Side-chain swaps in a minibinder against a bacterial GNAT family N-acetyltransferase

The target was a bacterial GNAT family N-acetyltransferase.

Target sequence: MELRQITTGKMDFMDLLLLGDEQEDMVMKYLERGEMAALFDGEDAIALSVVTKEGENLWELKNIAVLPAFQGKGYGKQLVRFWQEKLEGKGILQVGTGETPKTMGFYMACGFQFSHRITDFFVHHYDHPIVEDGILLKDMVYFSYKL

Starting binder sequence: SSSSEESSSDVERNWRYYEQMSPKMKKLIEKIQKLAGEIFRHPNEDNSEKKEEIRRLFPELEEEMRKEGIPEGVKKIAREILDFLRNMFKMLLQ

This is the structural model for those sequences.
Amino acid sequence: MELRQITTGKMDFMDLLLLGDEQEDMVMKYLERGEMAALFDGEDAIALSVVTKEGENLWELKNIAVLPAFQGKGYGKQLVRFWQEKLEGKGILQVGTGETPKTMGFYMACGFQFSHRITDFFVHHYDHPIVEDGILLKDMVYFSYKL
Amino acid sequence: SSSSEESSSDVERNWRYYEQMSPKMKKLIEKIQKLAGEIFRHPNEDNSEKKEEIRRLFPELEEEMRKEGIPEGVKKIAREILDFLRNMFKMLLQ
């Protein structure tokens, strides 16, 4: 696998982006200004992440996705580690996610800690119910990592 | 995941309060989260010792939160973290 930063043609990765964030108009809110890194198996992208700068000392992981066939192999953690290393000393990296065991466990295993919640985020910002691992998402929980 | 402008100021404020917590309180919070993460990543392994350790850490964290001299903003953030960790631990026991 080869990690590449993607500076042009980010729209070409929309199918993979939609695995990480199910609604295209939500992705479009950050895609242009975001920095994208992807893992390639030859010429095929199998995982990606998008990070935005939200303030002078604040960054956010907006999207992370791994193709189902490549999940459970540490590629998601590899992408998070890339940002933790690239942004070392540059403040705080935050992420908002659904309150499910698998995703919360992933971020806690990456060294993130709970910060706060946004009540009914998935109810207010998506045009359909969002279900992950059999759980109807309502609140968004934010985790953070000191860079 | 998706972004919210409101969350940016919350994260920075919460980190400032978190940094004011005692070293012991921070260590307890970090240990619970680390153990929970290991359990979630390895659901098919025997996690009984990790679960028992988390059970022992909650009373220690609650004791640290009851000590005098803790600023009110720090207490509030510590309660929110504790409430989150308790709910997360209930998920671990399923």

All structures and changes in binding described here were predicted by computer, and none was measured experimentally.

1. Ser8→Asn/Glu12→Val was expected to leave affinity about level with the starting design, the initial running best. In the binder's first helix, Asn8 reached further than serine, touching target Leu58 and hydrogen-bonding to target Gln94, while position 12 stayed peripheral. The new bond brought no evident gain, and neither swap was kept.

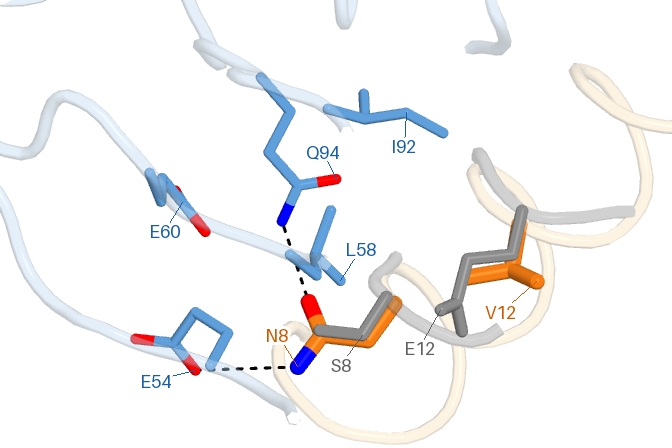
Ser8→Asn/Glu12→Val near target Leu58 and Gln94, with old side chains gray, new ones orange and target residues blue. Dashes in these pictures mark polar contacts in a single prediction; the text follows the consensus of the predictions, so the two can differ.

2. Ser2→Tyr/Ser7→Leu/Val11→His/Tyr18→Thr, all in helix 1, was expected to reduce affinity. Tyr2 found new contacts around target Phe122 and Glu132, Leu7 moved from target Tyr142 to Ile118, and His11 bonded to target Gln94. However, the short Thr18 lost tyrosine's hydrogen bond to target Gln113, and binder Trp15 lost contact with target Gln113 and Lys146. These losses may have outweighed the additions.

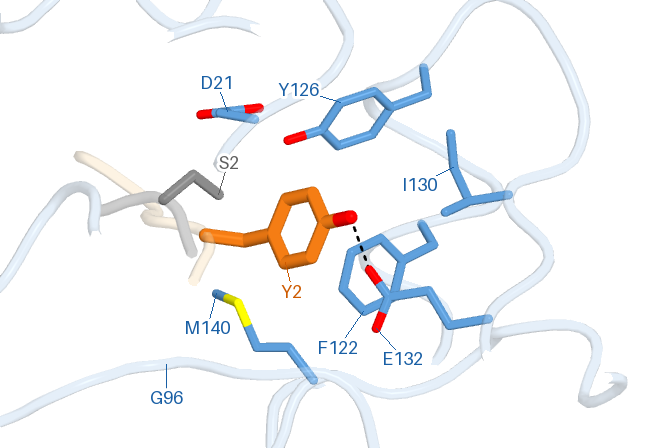
Ser2→Tyr with target Asp21, Phe122, Tyr126 and Glu132.

3. With Ser4→Arg/Gln33→Leu, affinity was expected to fall. Arg4 only grazed the target. In helix 2, Leu33 still lay against target Met108 and Gln113, but its hydrocarbon side chain could not reproduce glutamine's hydrogen bond to the backbone of target Phe114, a plausible cause of the decline.

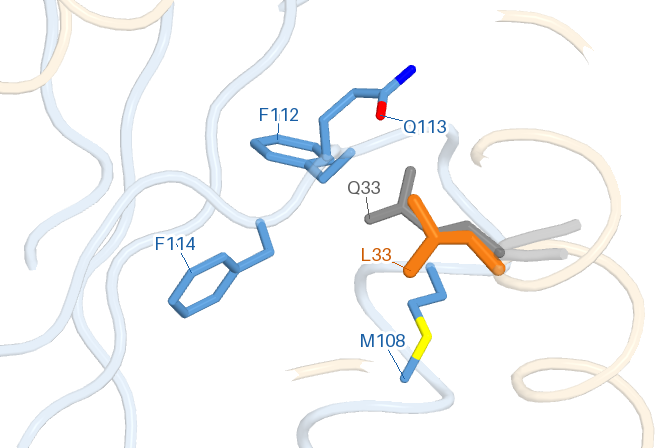
Gln33→Leu beside target Met108, Gln113 and Phe114.

4. Tyr18→Met/Glu19→Gly/Gln33→Leu was expected to reduce affinity sharply. The binder could not be placed reliably, so its new contacts were unknown. The swaps removed the groups that had hydrogen-bonded to target Gln113 and Phe114 and formed a salt bridge with target Lys146. Glycine may also have weakened helix 1.

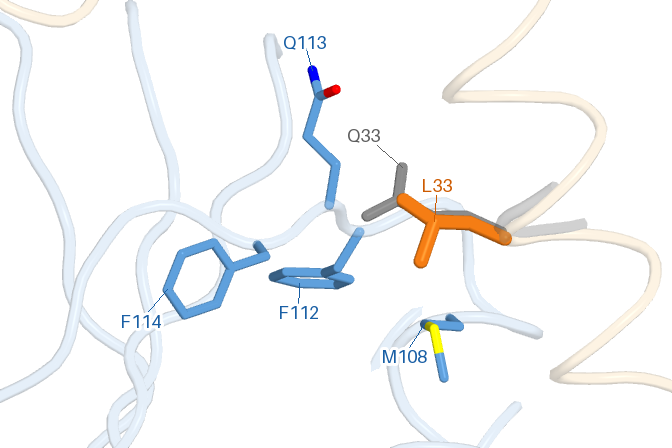
Gln33→Leu, laid onto the earlier pose, near target Met108 and Phe114.

5. Ser1→Ile/Glu80→Met made no appreciable difference to expected affinity. The terminal Ile1 merely brushed target Lys62 and Phe121, while Met80 in helix 4 settled against target Phe114. That added hydrophobic contact apparently counted for little, and the running best stood.

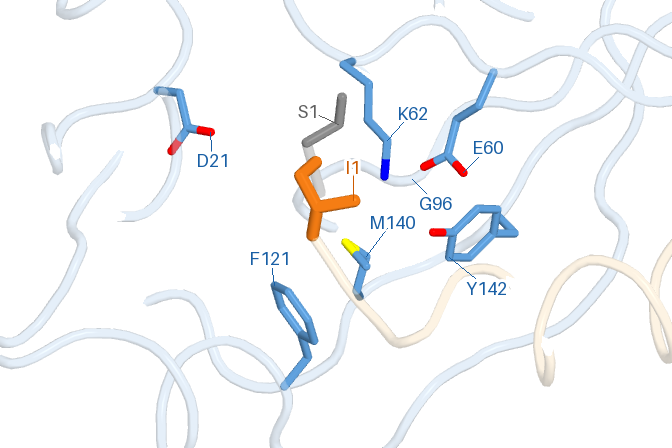
Ser1→Ile near target Lys62 and Phe121, with the old binder laid onto the new pose.

6. Ser1→Ala/Ser2→Asp/Gln33→Glu was likewise expected to leave affinity unchanged. Ala1 met target Phe121 and Met140, and the previously unengaged position 2 formed salt bridges with target Arg33 and Lys62. Binder Glu33 lost contact with target Met108 but, unlike leucine, retained the bond to the target's Phe114 backbone. Contacts at the binder's tip may have been too mobile to help, and the swaps were dropped.

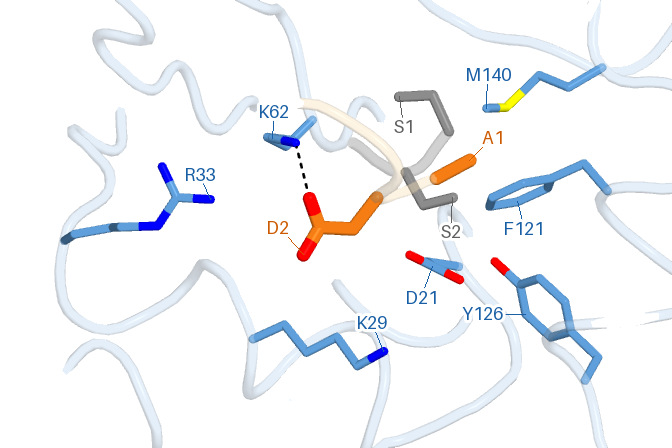
Ser1→Ala/Ser2→Asp among target Arg33, Lys62, Phe121 and Met140.

7. For Ser8→Asn/Trp15→Gln, expected affinity stayed about the same. Asn8 again bonded to target Gln94. Gln15 preserved tryptophan's contact with target Ile92 and added hydrogen bonds to target Gln113 and Ser144, while binder Tyr18 lost its own bond to Gln113. The large ring thus seemed dispensable, although neither swap was retained.

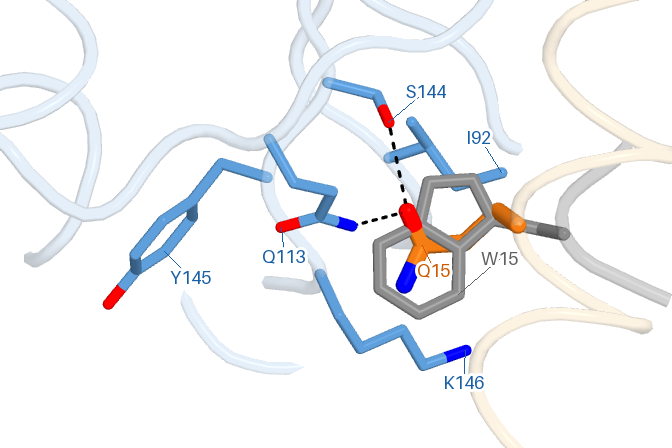
Trp15→Gln beside target Ile92, Gln113 and Ser144.

8. Asp10→Arg/Val11→Thr/Tyr18→Phe/Phe40→Tyr was expected neither to enhance nor to reduce affinity, and was set aside. Arg10 still touched target His116 despite the reversed charge. Thr11 gave up valine's contacts with target Ile92 and His116 but reached Leu58 and bonded to Gln94. Phe18 stayed against target Gln113 without a hydrogen bond, suggesting that the ring mattered more than its hydroxyl. Tyr40 reproduced phenylalanine's contacts with target Pro101, Gly105 and Met108.

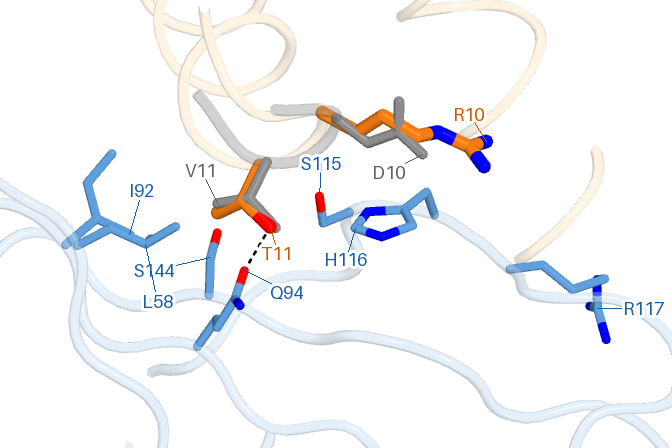
Val11→Thr/Asp10→Arg near target Leu58, Gln94 and His116.

9. A large reduction in affinity was expected from Ser4→Asp/Glu19→Leu/Ala36→Asn/Ile81→Val. Asp4 made no lasting contact, and Val81 remained at the fringe of target Phe114. Leu19 forfeited the salt bridge to target Lys146, while binder Asn36 and Phe40 both lost contact with target Met108. Removing a charge pair and placing a polar amide near a hydrophobic patch could both have contributed.

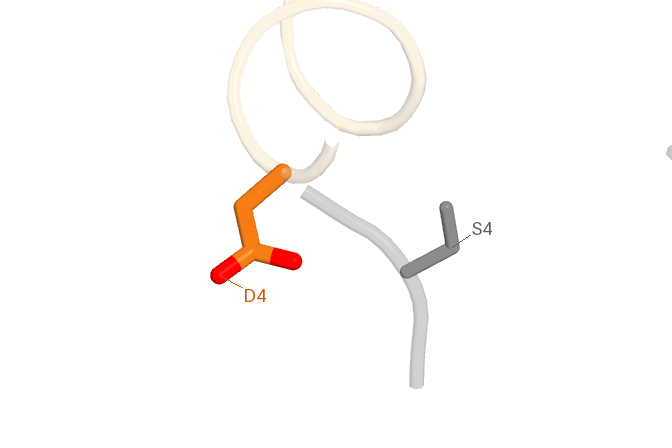
Ser4→Asp, with the old binder laid onto the new pose and no target residue close enough to draw.

10. Ser2→Pro/Glu19→Tyr/Glu80→Met/Met91→Gln was expected to reduce affinity. Pro2, like serine, stayed clear of the target, and Met80 again met target Phe114. Tyr19 touched target Lys146 but could not pair with its charge, and Gln91 abandoned methionine's hydrophobic contacts with target Pro101 and Met104. Binder Asn14 also lost its bond to the target's Ser115 backbone, so no single loss could be blamed.

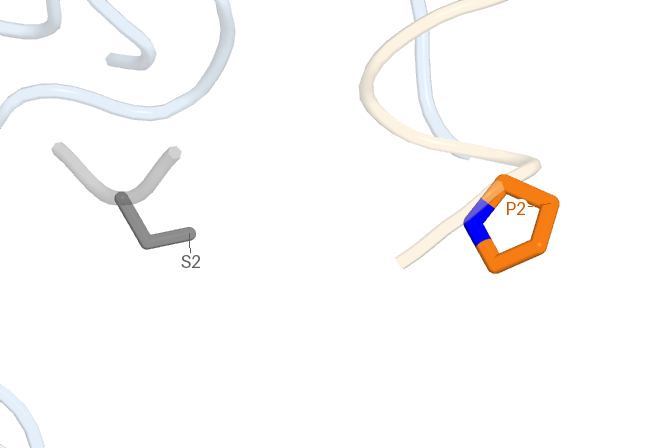
Ser2→Pro, with the old binder laid onto the new pose and no target residue within drawing range.

11. Ser8→Asn/Val11→Thr/Ile77→His was expected to enhance affinity, and this design became the running best. Asn8 and Thr11 both hydrogen-bonded to target Gln94, whose amide can donate and accept at once. In helix 4, His77 reached target Ser115 where isoleucine had made no lasting contact, and binder Ser7 gained a backbone bond to target His116. Asn8 and Thr11 had each appeared in neutral designs, so the gain may have come from their pairing, from His77, or from both.

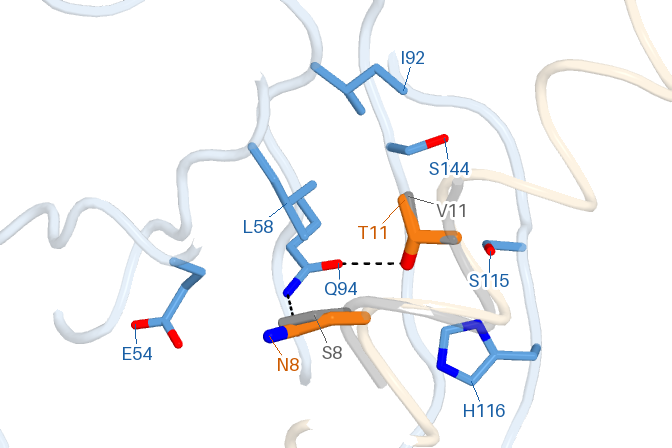
Val11→Thr/Ser8→Asn around target Leu58, Gln94 and His116.

12. Against this new running best, Phe40→Ile/Met88→Ile left expected affinity essentially unchanged and was not kept. Ile40 held the contact with target Gly105 and added Pro101, while Ile88 in helix 4 kept target Met104 but lost Met108. This helical patch of the target appeared to tolerate differently shaped hydrophobic side chains.

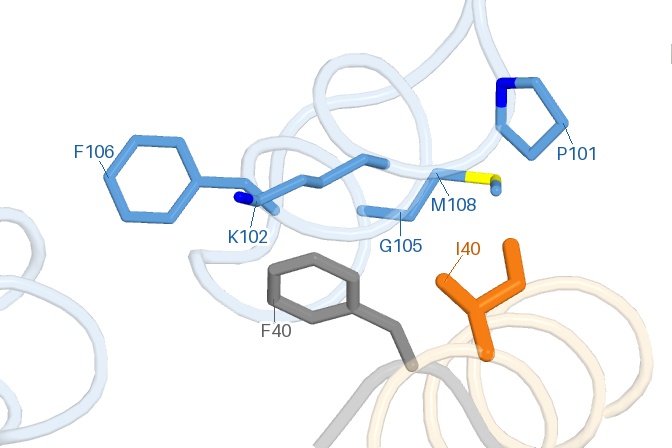
Phe40→Ile facing target Pro101, Gly105 and Met108.

13. No real change in affinity was expected from Asn8→Thr/Phe40→Tyr, and the running best remained. Thr8 lost asparagine's contacts with target Leu58 and Gln94, and binder Ser7 lost its bonds to target His116. Tyr40 covered target Gly105 as phenylalanine had. Asn8 was apparently not essential, perhaps because Thr11 still served Gln94.

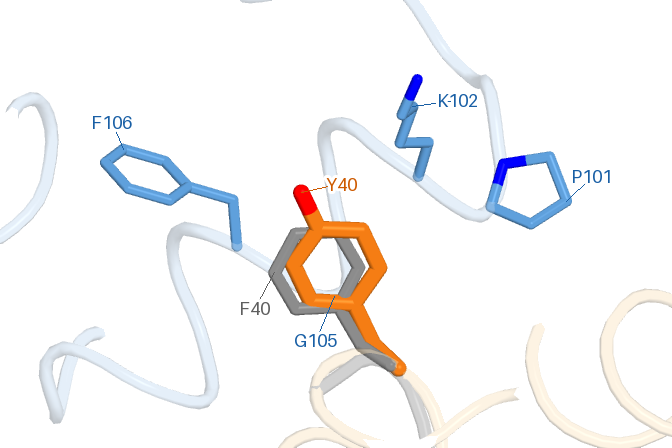
Phe40→Tyr facing target Lys102 and Gly105.

14. Trp15→His/Gln33→Phe/Ile81→Leu/Phe84→Val was expected to reduce affinity. His15 kept most of tryptophan's contacts and bonded to target Ser144, and Leu81 closed on target Phe114. Phe33 left target Gln113 for Met104 and Phe143, while the smaller Val84 lost Phe143. Binder Glu19 also lost its salt bridge to target Lys146, and binder Tyr18 its bond to Gln113. The reshuffled hydrophobic contacts may have disturbed these polar ones.

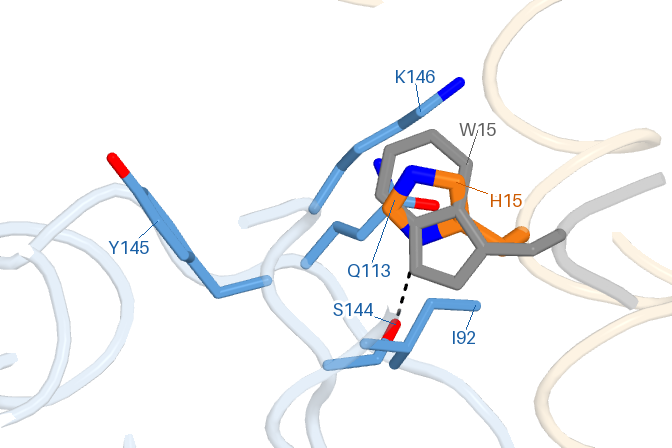
Trp15→His beside target Ile92, Ser144 and Lys146.

15. Trp15→Gln/Ala36→Phe was expected to enhance affinity, and both swaps entered the running best. Gln15 stayed against target Ile92 and Lys146 and bonded to Ser144. In helix 2, Phe36 rested on target Met108, which alanine had only skimmed, and aromatic rings pair well with methionine. Since Gln15 had appeared in a neutral design, Phe36 was the likelier contributor, though it was never tested alone.

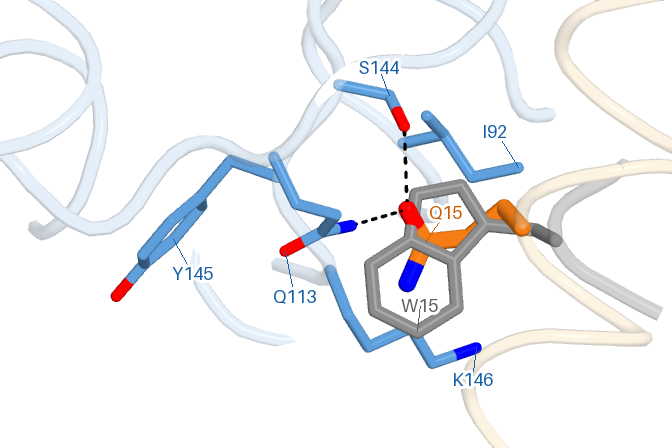
Trp15→Gln with target Ile92, Ser144 and Lys146.

16. With Glu12→Val/Gln33→His/Phe40→His/Glu80→Asp, affinity was expected to rise, and all four swaps were kept. Val12 and Asp80 remained peripheral. His33 retained contact with target Met108 and Gln113 and bonded to the Phe114 backbone, whereas glutamine had most recently bonded to Phe112. His40 traded contact with target Pro101 for Gly105 and Phe106 and bonded to the Lys102 backbone. Binder Tyr18 regained its bond to target Gln113, though Gln15 lost its bond to Ser144. The histidines plausibly helped by combining a flat ring with hydrogen bonding, but neither was isolated.

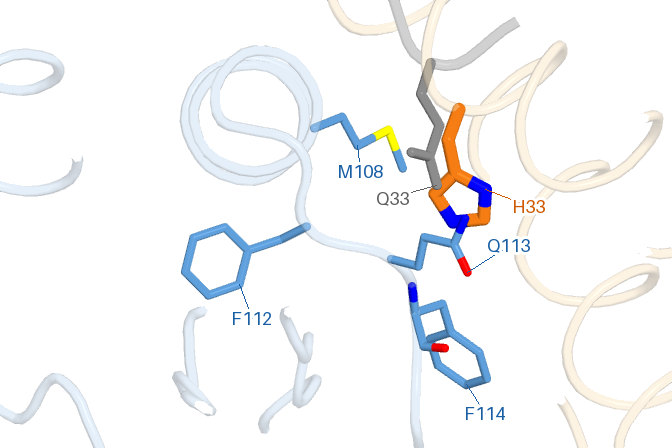
Gln33→His beside target Met108, Phe112, Gln113 and Phe114.

Design 16 was the best overall, combining the swaps of designs 11, 15 and 16. It had a confidently modelled interface and was expected to bind far more strongly than the starting design.

Final binder sequence: SSSSEESNSDTVRNQRYYEQMSPKMKKLIEKIHKLFGEIHRHPNEDNSEKKEEIRRLFPELEEEMRKEGIPEGVKKHARDILDFLRNMFKMLLQ

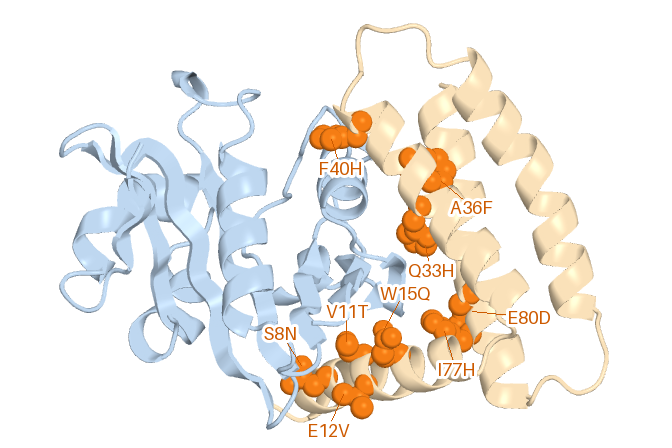
The final complex, with the target pale blue, the binder pale orange and side chains that differ from the start as orange spheres.

Along the target's strands, the predictions favored a largely polar helix 1: Asn8 and Thr11 for target Gln94, Asn14 for the Ser115 backbone, an aromatic residue at 18 against Gln113, and Glu19 opposite Lys146. Across target Met104, Met108, Phe114 and Phe143, they favored hydrophobic cover from binder Phe36, Phe84, Met88 and Met91. At the borders of that patch, they favored histidines at binder positions 33 and 40, bonding to the target backbone, and at 77 beside target Ser115. They argued against replacing Glu19, placing leucine or phenylalanine at 33, shrinking 18 or 84, and introducing amides at 36 or 91, although each of these was seen only alongside other swaps. Extra contacts at the binder's N-terminus brought no predicted benefit.